Side-chain replacements in a minibinder against a Pyrodictium hydrogenase maturation protease

The target is a hydrogenase maturation protease from Pyrodictium sp. Its site combines helical surfaces with neighbouring loops and displays hydrophobic, polar and charged side chains.

Target sequence: MVHDCDSGKTLILGVGNKLRGDDGFGSCFAEALKRCGIRCCNVIVLETMHIYAIDYIKNYNTVIILDVILEDAPPGTILVKEIDPNAVGEMDLVDELKTISAHYFGPHHLIILAHKLGYFNGKAYLLGIVPANLYPHQQIISTALRNAIPKYYDVFRELASKFGCKVPPLTCIIRVFEQVCVI

The binder has 73 residues and meets the site with two helices.

Starting sequence: MKKRELTEEEEEIIEEMKDAMAEEFLELLKEFKKMKKDGDSNPEEKKELRKKILKVLDLYFKLQDLIEESRRR

Computed backbone of the complex, before any changes:
Amino acid sequence: MVHDCDSGKTLILGVGNKLRGDDGFGSCFAEALKRCGIRCCNVIVLETMHIYAIDYIKNYNTVIILDVILEDAPPGTILVKEIDPNAVGEMDLVDELKTISAHYFGPHHLIILAHKLGYFNGKAYLLGIVPANLYPHQQIISTALRNAIPKYYDVFRELASKFGCKVPPLTCIIRVFEQVCVI
Amino acid sequence: MKKRELTEEEEEIIEEMKDAMAEEFLELLKEFKKMKKDGDSNPEEKKELRKKILKVLDLYFKLQDLIEESRRR
Repeated sequence: MVHDCDSGKTLILGVGNKLRGDDGFGSCFAEALKRCGIRCCNVIVLETMHIYAIDYIKNYNTVIILDVILEDAPPGTILVKEIDPNAVGEMDLVDELKTISAHYFGPHHLIILAHKLGYFNGKAYLLGIVPANLYPHQQIISTALRNAIPKYYDVFRELASKFGCKVPPLTCIIRVFEQVCVI
Repeated sequence: MKKRELTEEEEEIIEEMKDAMAEEFLELLKEFKKMKKDGDSNPEEKKELRKKILKVLDLYFKLQDLIEESRRR
């Protein structure tokens, strides 16, 4: 069963609460990747980011985070950002935790913390998508984000393949996404 | 099971505890940075300090959750 792939070194981390509209997009996409059998990469799906997720990332050289991103741009806009853990000092990290919404600890905070503590020294990327809505107690992915799945897949495939991931076909991703999440 | 809502005084005390935890977290991060910089760092001391940092941050978020849950109820 051992193949010529470095499957233990890249993590796909899908994040989002499926009960809050488009906030579930990242976790839905990651679940589809997992069920469609992405190879040479590991996938973890989280409904909510928490500090002990640091245990998931510490053995990886690369982390690709799938999440919504709050930008002043049309819903479905896709952004790729490399997280620079050296851009934020210790005081700045604490200030962010105190001044950001009291209810939010994000994946970029986790990466920065992990780096400062020496748990993670690899590369981290956020593949973000701008949500149309984040309605509480809603399980429906908006039409805007559903229509963005093919482009999001293309961007993901390009990025993940650079790190050795063998990405399953789009047709499987769309089918499974529609099975595991309400559109 | 119903939980008692926090009084205004209780919320103030918990907010003060949160602030103290954030300050302790910052001080521990500074200590960790200094330990790395000195070059004499004992790996076991670093491991112990990391655990402490995560526990302090965990407590911070638990206090935050407690206030948020009380306000929703």

Every structure and binding outcome described here is computed, not measured. Each variant is built on and compared with the current lead, initially the starting design. Replacements always refer to the binder.

1. On helix 2, Leu54 touches target Leu117 and Tyr119, and binder Leu57 touches target Ile51. What does L54R/L57M do? It is expected to reduce affinity greatly, and the starting design remains the lead. No reliable bound arrangement emerges, so there are no new contacts to inspect. A charged arginine may be poorly tolerated among these hydrophobic neighbours.

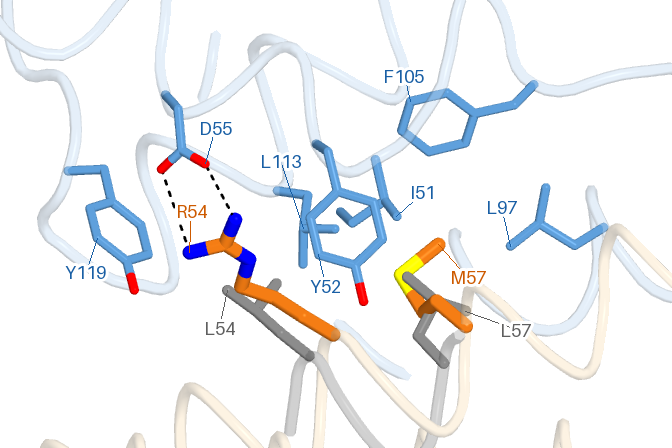
L54R/L57M is shown near target Ile51, Tyr52 and Tyr119, with old side chains gray, new ones orange and target residues blue. In every panel, a dashed line is a polar contact in that particular model; the text follows the consensus of the predictions, so the two can differ.

2. How does L57M fare alone, replacing the leucine that rests against target Ile51? Predicted affinity falls, and the variant is set aside. Methionine still reaches Ile51, as binder Leu54 now does too, so lost contacts are not the explanation. Its flexible chain may cost more to hold in place. The milder decline suggests that Arg54 added to the previous loss.

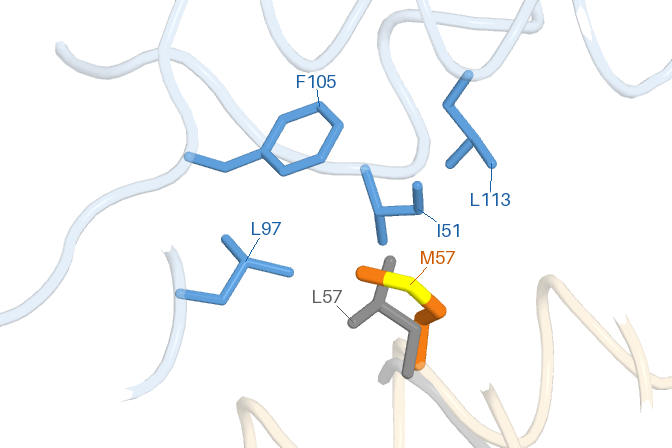
L57M is shown with target Ile51, Leu97, Phe105 and Leu113.

3. Lys30 on helix 1 has no lasting partner, while Phe61 on helix 2 meets target Ile51 and Phe105. What follows from K30M/F61L? The pair is expected to enhance affinity and becomes the current lead. Met30 lies against target Glu90, and Leu61 keeps only the Phe105 contact. Binder Lys36 gains a hydrogen bond to the backbone of target Lys116, and binder Leu57 reaches Phe105, though binder Ala22 leaves target Lys98. Added packing at 30 or reduced bulk at 61 could be responsible.

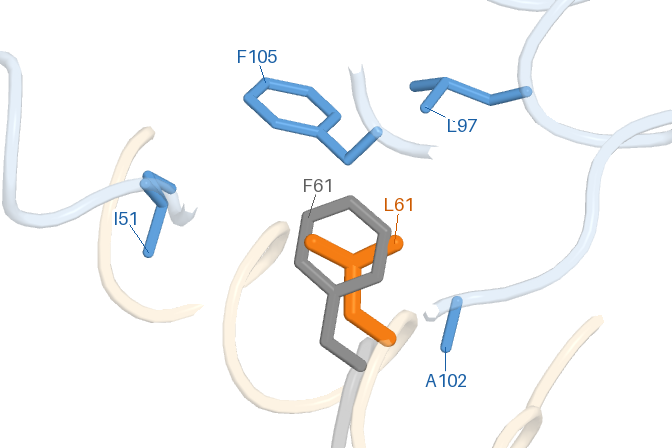
F61L appears beside target Ile51, Leu97, Ala102 and Phe105.

4. Binder Leu61 now sits against target Phe105. What happens with L61W? A large reduction in affinity is expected, so leucine stays. Tryptophan touches target Ile51, Leu97, Ile100, Ser101, Ala102 and Phe105 and adds backbone hydrogen bonds. However, binder Phe25, Leu57 and Gln64 lose target Leu113, Phe105 and Ala102, respectively. The bulky ring plausibly makes its contacts at the expense of the surrounding fit.

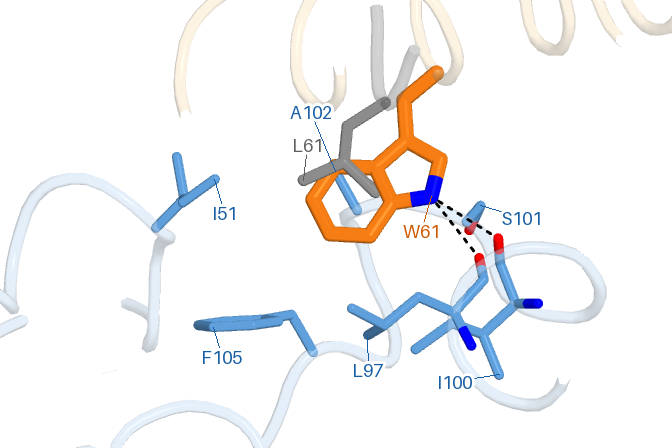
L61W is drawn with target residues including Leu97, Ile100 and Phe105.

5. Binder Met30 touches target Glu90, and binder Gln64 touches target Ala102. Arg50 on helix 2 leans on target Tyr119 and hydrogen-bonds to the backbone of target Leu117. What is the effect of M30K/R50S/Q64F? It is expected to reduce affinity sharply and is dropped. Ser50 bonds to Tyr119, and Phe64 meets target Ser101, Ala102 and Tyr104. Position 30 loses its partner, and the backbone bonds from binder positions 36 and 50 disappear. Any of these losses might outweigh the gains.

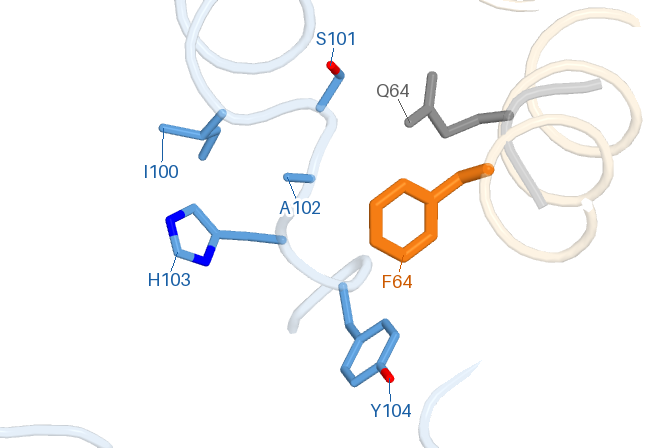
Q64F is shown alongside target Ser101, Ala102 and Tyr104.

6. Phe32 on helix 1 contacts target Leu117. Does F32L change anything? Expected affinity is essentially unchanged, and the lead keeps phenylalanine. Leucine preserves the contact while packing shifts elsewhere, suggesting that an aromatic ring is not essential here.

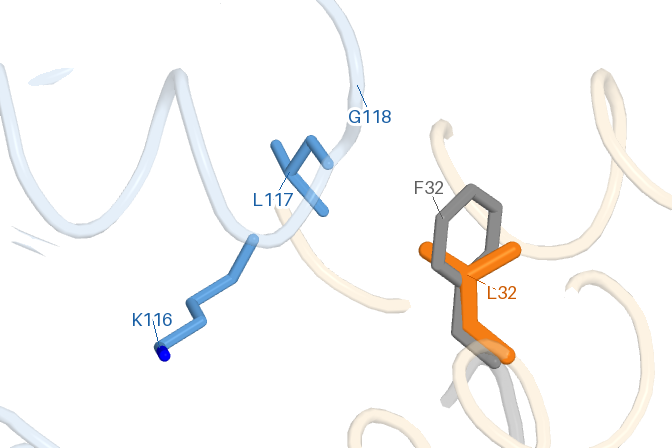
F32L appears with target Lys116, Leu117 and Gly118.

7. Ala22 on helix 1 only grazes target Val94 and Lys98. What comes of A22I? This replacement is expected to enhance affinity and is carried forward. Isoleucine settles against both residues, probably filling space between the valine and the hydrocarbon part of the lysine that alanine leaves open.

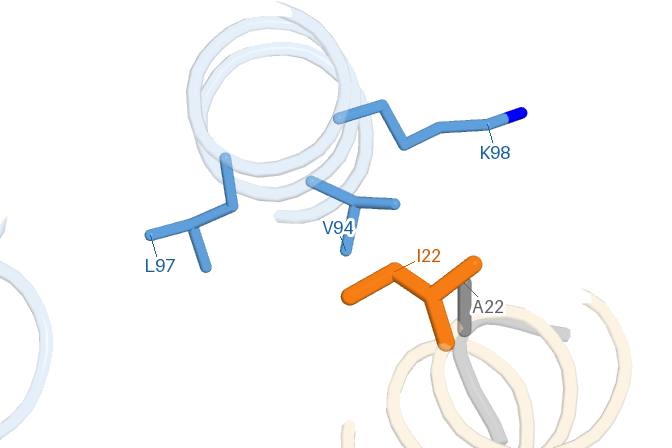
A22I is shown with target Val94, Leu97 and Lys98.

8. Ile13 on helix 1 and Lys47 on helix 2 lack steady partners, while binder Leu54 touches the target's Ile51, Ile54 and Leu117. How does I13R/K47E/L54I compare? Enhanced affinity is expected, and all three replacements enter the lead. Arg13 stays out of contact, but Glu47 lies against target Tyr119 and hydrogen-bonds to it. The binder's new Ile54 retains leucine's partners and adds target Tyr52. Both the polar bond and the reshaped packing may help, although neither is tested alone.

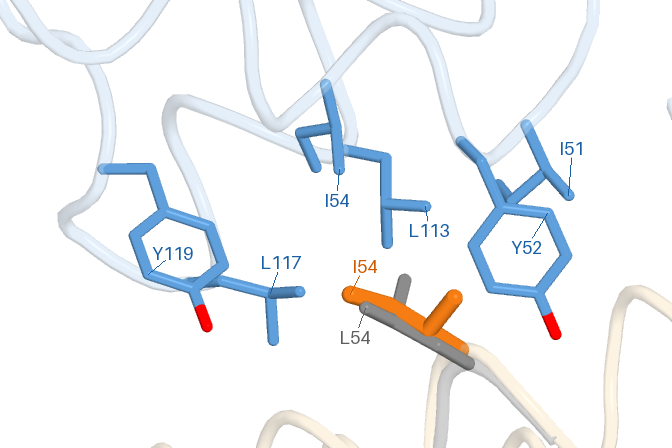
L54I is drawn with the target's Ile51, Tyr52, Ile54 and Leu117.

9. Phe25 on helix 1 nestles among target Leu93, Val94, Leu97 and Leu113. On helix 2, Leu61 touches target Phe105, and Asp65 hydrogen-bonds to target His103. What does F25Y/L61M/D65N bring? It is expected to reduce affinity severely, leaving the lead unchanged. Tyr25 keeps only Val94, and binder Leu26 loses target Glu90, Met91 and Val94. Met61 adds target Ile51, while Asn65 merely brushes target Ala102 and His103. A hydroxyl may disrupt the hydrophobic cluster, though the other replacements could share the blame.

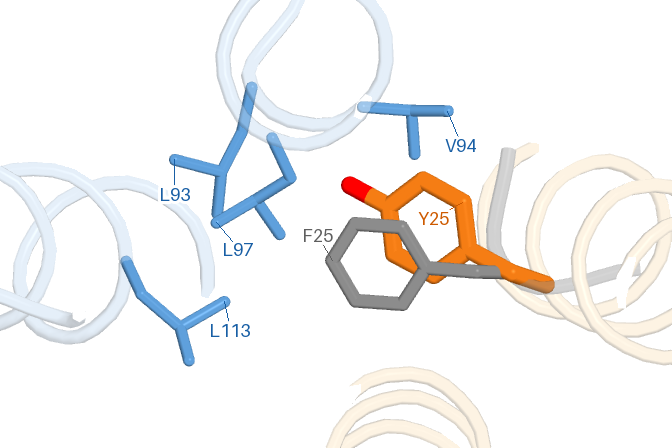
F25Y appears with target Leu93, Val94, Leu97 and Leu113.

10. On helix 2, Asp58 touches target Ile51 and hydrogen-bonds to target Tyr52, while Glu68 bonds to target Ser101 and the backbone of target Ala102. What about D58N/E68D? Predicted affinity holds about level, and neither replacement is kept. The hydrogen bonds to Tyr52 and Ser101 vanish, but the packing and the backbone bond survive. The lost bonds may contribute little, perhaps because water can substitute for them.

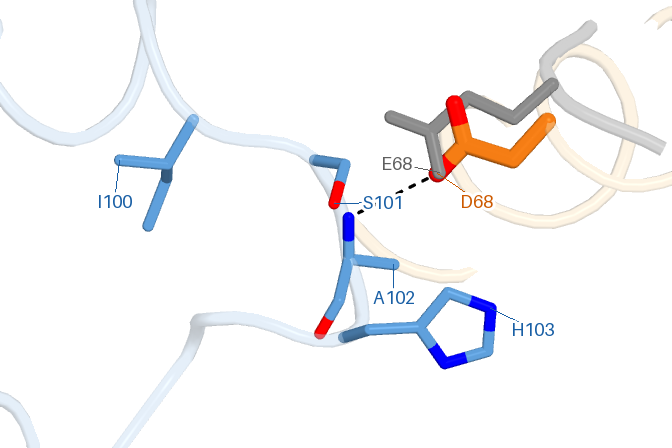
E68D is shown near target Ser101, Ala102 and His103.

11. Met1, in the binder's terminal loop, makes no persistent target contact. How does M1L affect binding? No appreciable change in affinity is expected, so methionine remains. Leucine finds no partner either, consistent with a position outside the interface.

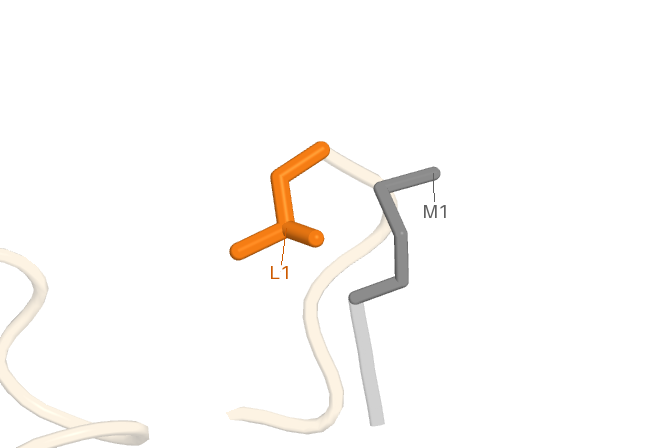
M1L is shown with the old binder overlaid on the new pose and no target residue close enough to draw.

12. Binder Met1 is unengaged, while on helix 1 Phe32 meets target Leu117 and Lys36 bonds to the backbone of target Lys116. What results from M1L/F32V/K36R? Expected affinity drops steeply, and the lead stands. The binder cannot be placed with confidence. Since M1L alone is neutral, suspicion falls on the shorter valine, the bulkier arginine, or both.

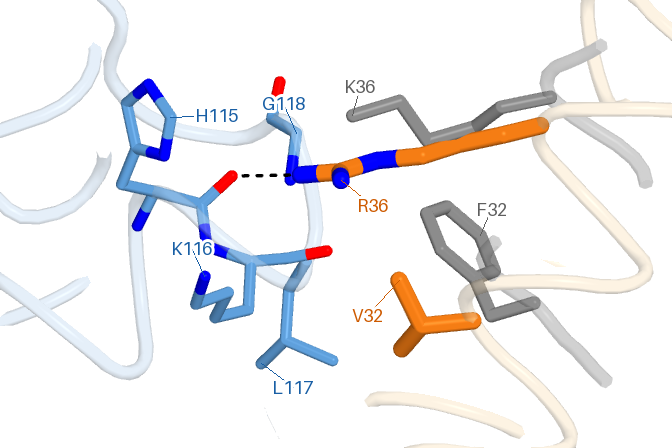
F32V/K36R is drawn with target His115, Lys116, Leu117 and Gly118.

13. Glu9 on helix 1 has no regular target partner, and binder Phe32 rests on target Leu117. How does E9G/F32V turn out? It is expected to reduce affinity greatly and is discarded. Again, no dependable complex emerges. Both such variants contain Val32, which may be too short to cover Leu117 as phenylalanine and leucine do. Valine is never tested alone, however, and glycine could also destabilize the helix.

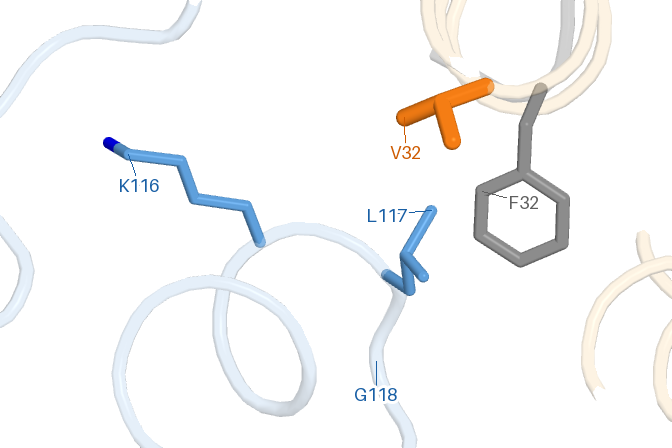
F32V appears beside target Lys116, Leu117 and Gly118.

14. Binder Ile22 lies against target Val94 and Lys98. What does I22S do? Reduced affinity is expected, so isoleucine is retained. Serine keeps Lys98 but loses Val94, and binder Tyr60 gives up its bond to the backbone of target Leu97. Together with the alanine comparison, this suggests that position 22 benefits from a larger hydrophobic side chain.

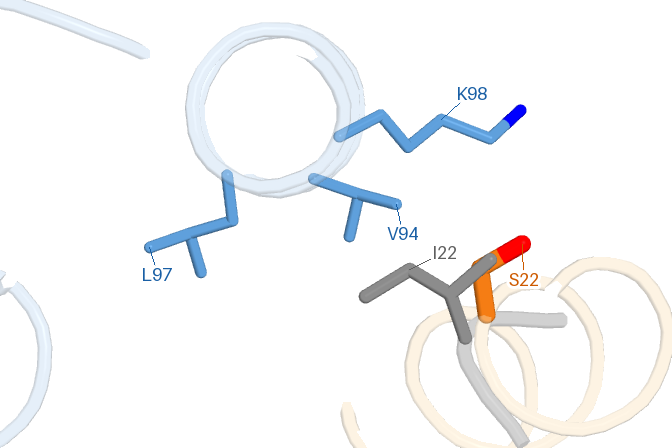
I22S is shown near target Val94, Leu97 and Lys98.

15. Leu57 on helix 2 now touches target Ile51 and Leu97. Where does L57Y leave the design? It is expected to reduce affinity and is not adopted. Tyrosine keeps both partners and adds target Phe105. Meanwhile, binder Leu26 loses target Met91, binder Asp58 loses Ile51, and binder Tyr60 loses its backbone bond. As with methionine, a longer side chain seems to fit less well than compact leucine.

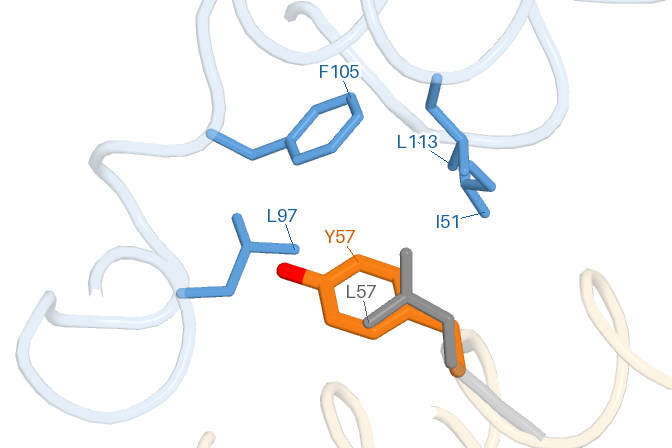
L57Y is drawn with target Ile51, Leu97, Phe105 and Leu113.

The best design overall is variant 8, carrying I13R/A22I/K30M/K47E/L54I/F61L. Its interface is modelled with confidence, and its replacements together are expected to enhance affinity greatly over the start.

Final sequence: MKKRELTEEEEERIEEMKDAMIEEFLELLMEFKKMKKDGDSNPEEKEELRKKIIKVLDLYLKLQDLIEESRRR

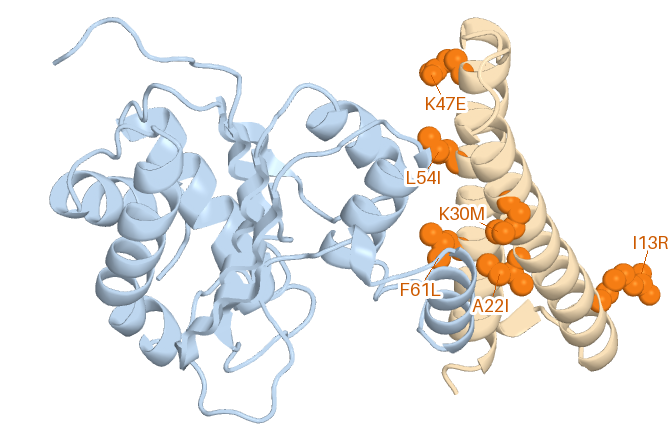
The whole final complex shows the target in pale blue, the binder in pale orange and side chains that differ from the start as orange spheres.

The predictions favor a hydrophobic face shared between both binder helices. On helix 1, Ile22, Phe25 and Leu26 cover the target helix around Val94, and phenylalanine or leucine at 32 covers target Leu117. On helix 2, isoleucine at 54 and leucines at 57 and 61 suit the surface around target Ile51 and Phe105.

The favored design borders this face with polar links: binder Lys33 forms a salt bridge with target Glu90, which binder Met30 also touches. Binder Lys36 and Arg50 bond to the target backbone, while binder Glu47 and Asp65 bond to target Tyr119 and His103, respectively. Binder positions 58 and 68 tolerate conservative polar replacements.

The predictions argue against small residues at 22, methionine or tyrosine at 57, and tryptophan at 61. Arginine at 54, tyrosine at 25 and valine at 32 also look unfavorable, though only in combined replacements. Across the site, they favor side chains that fit without displacing their neighbours' contacts.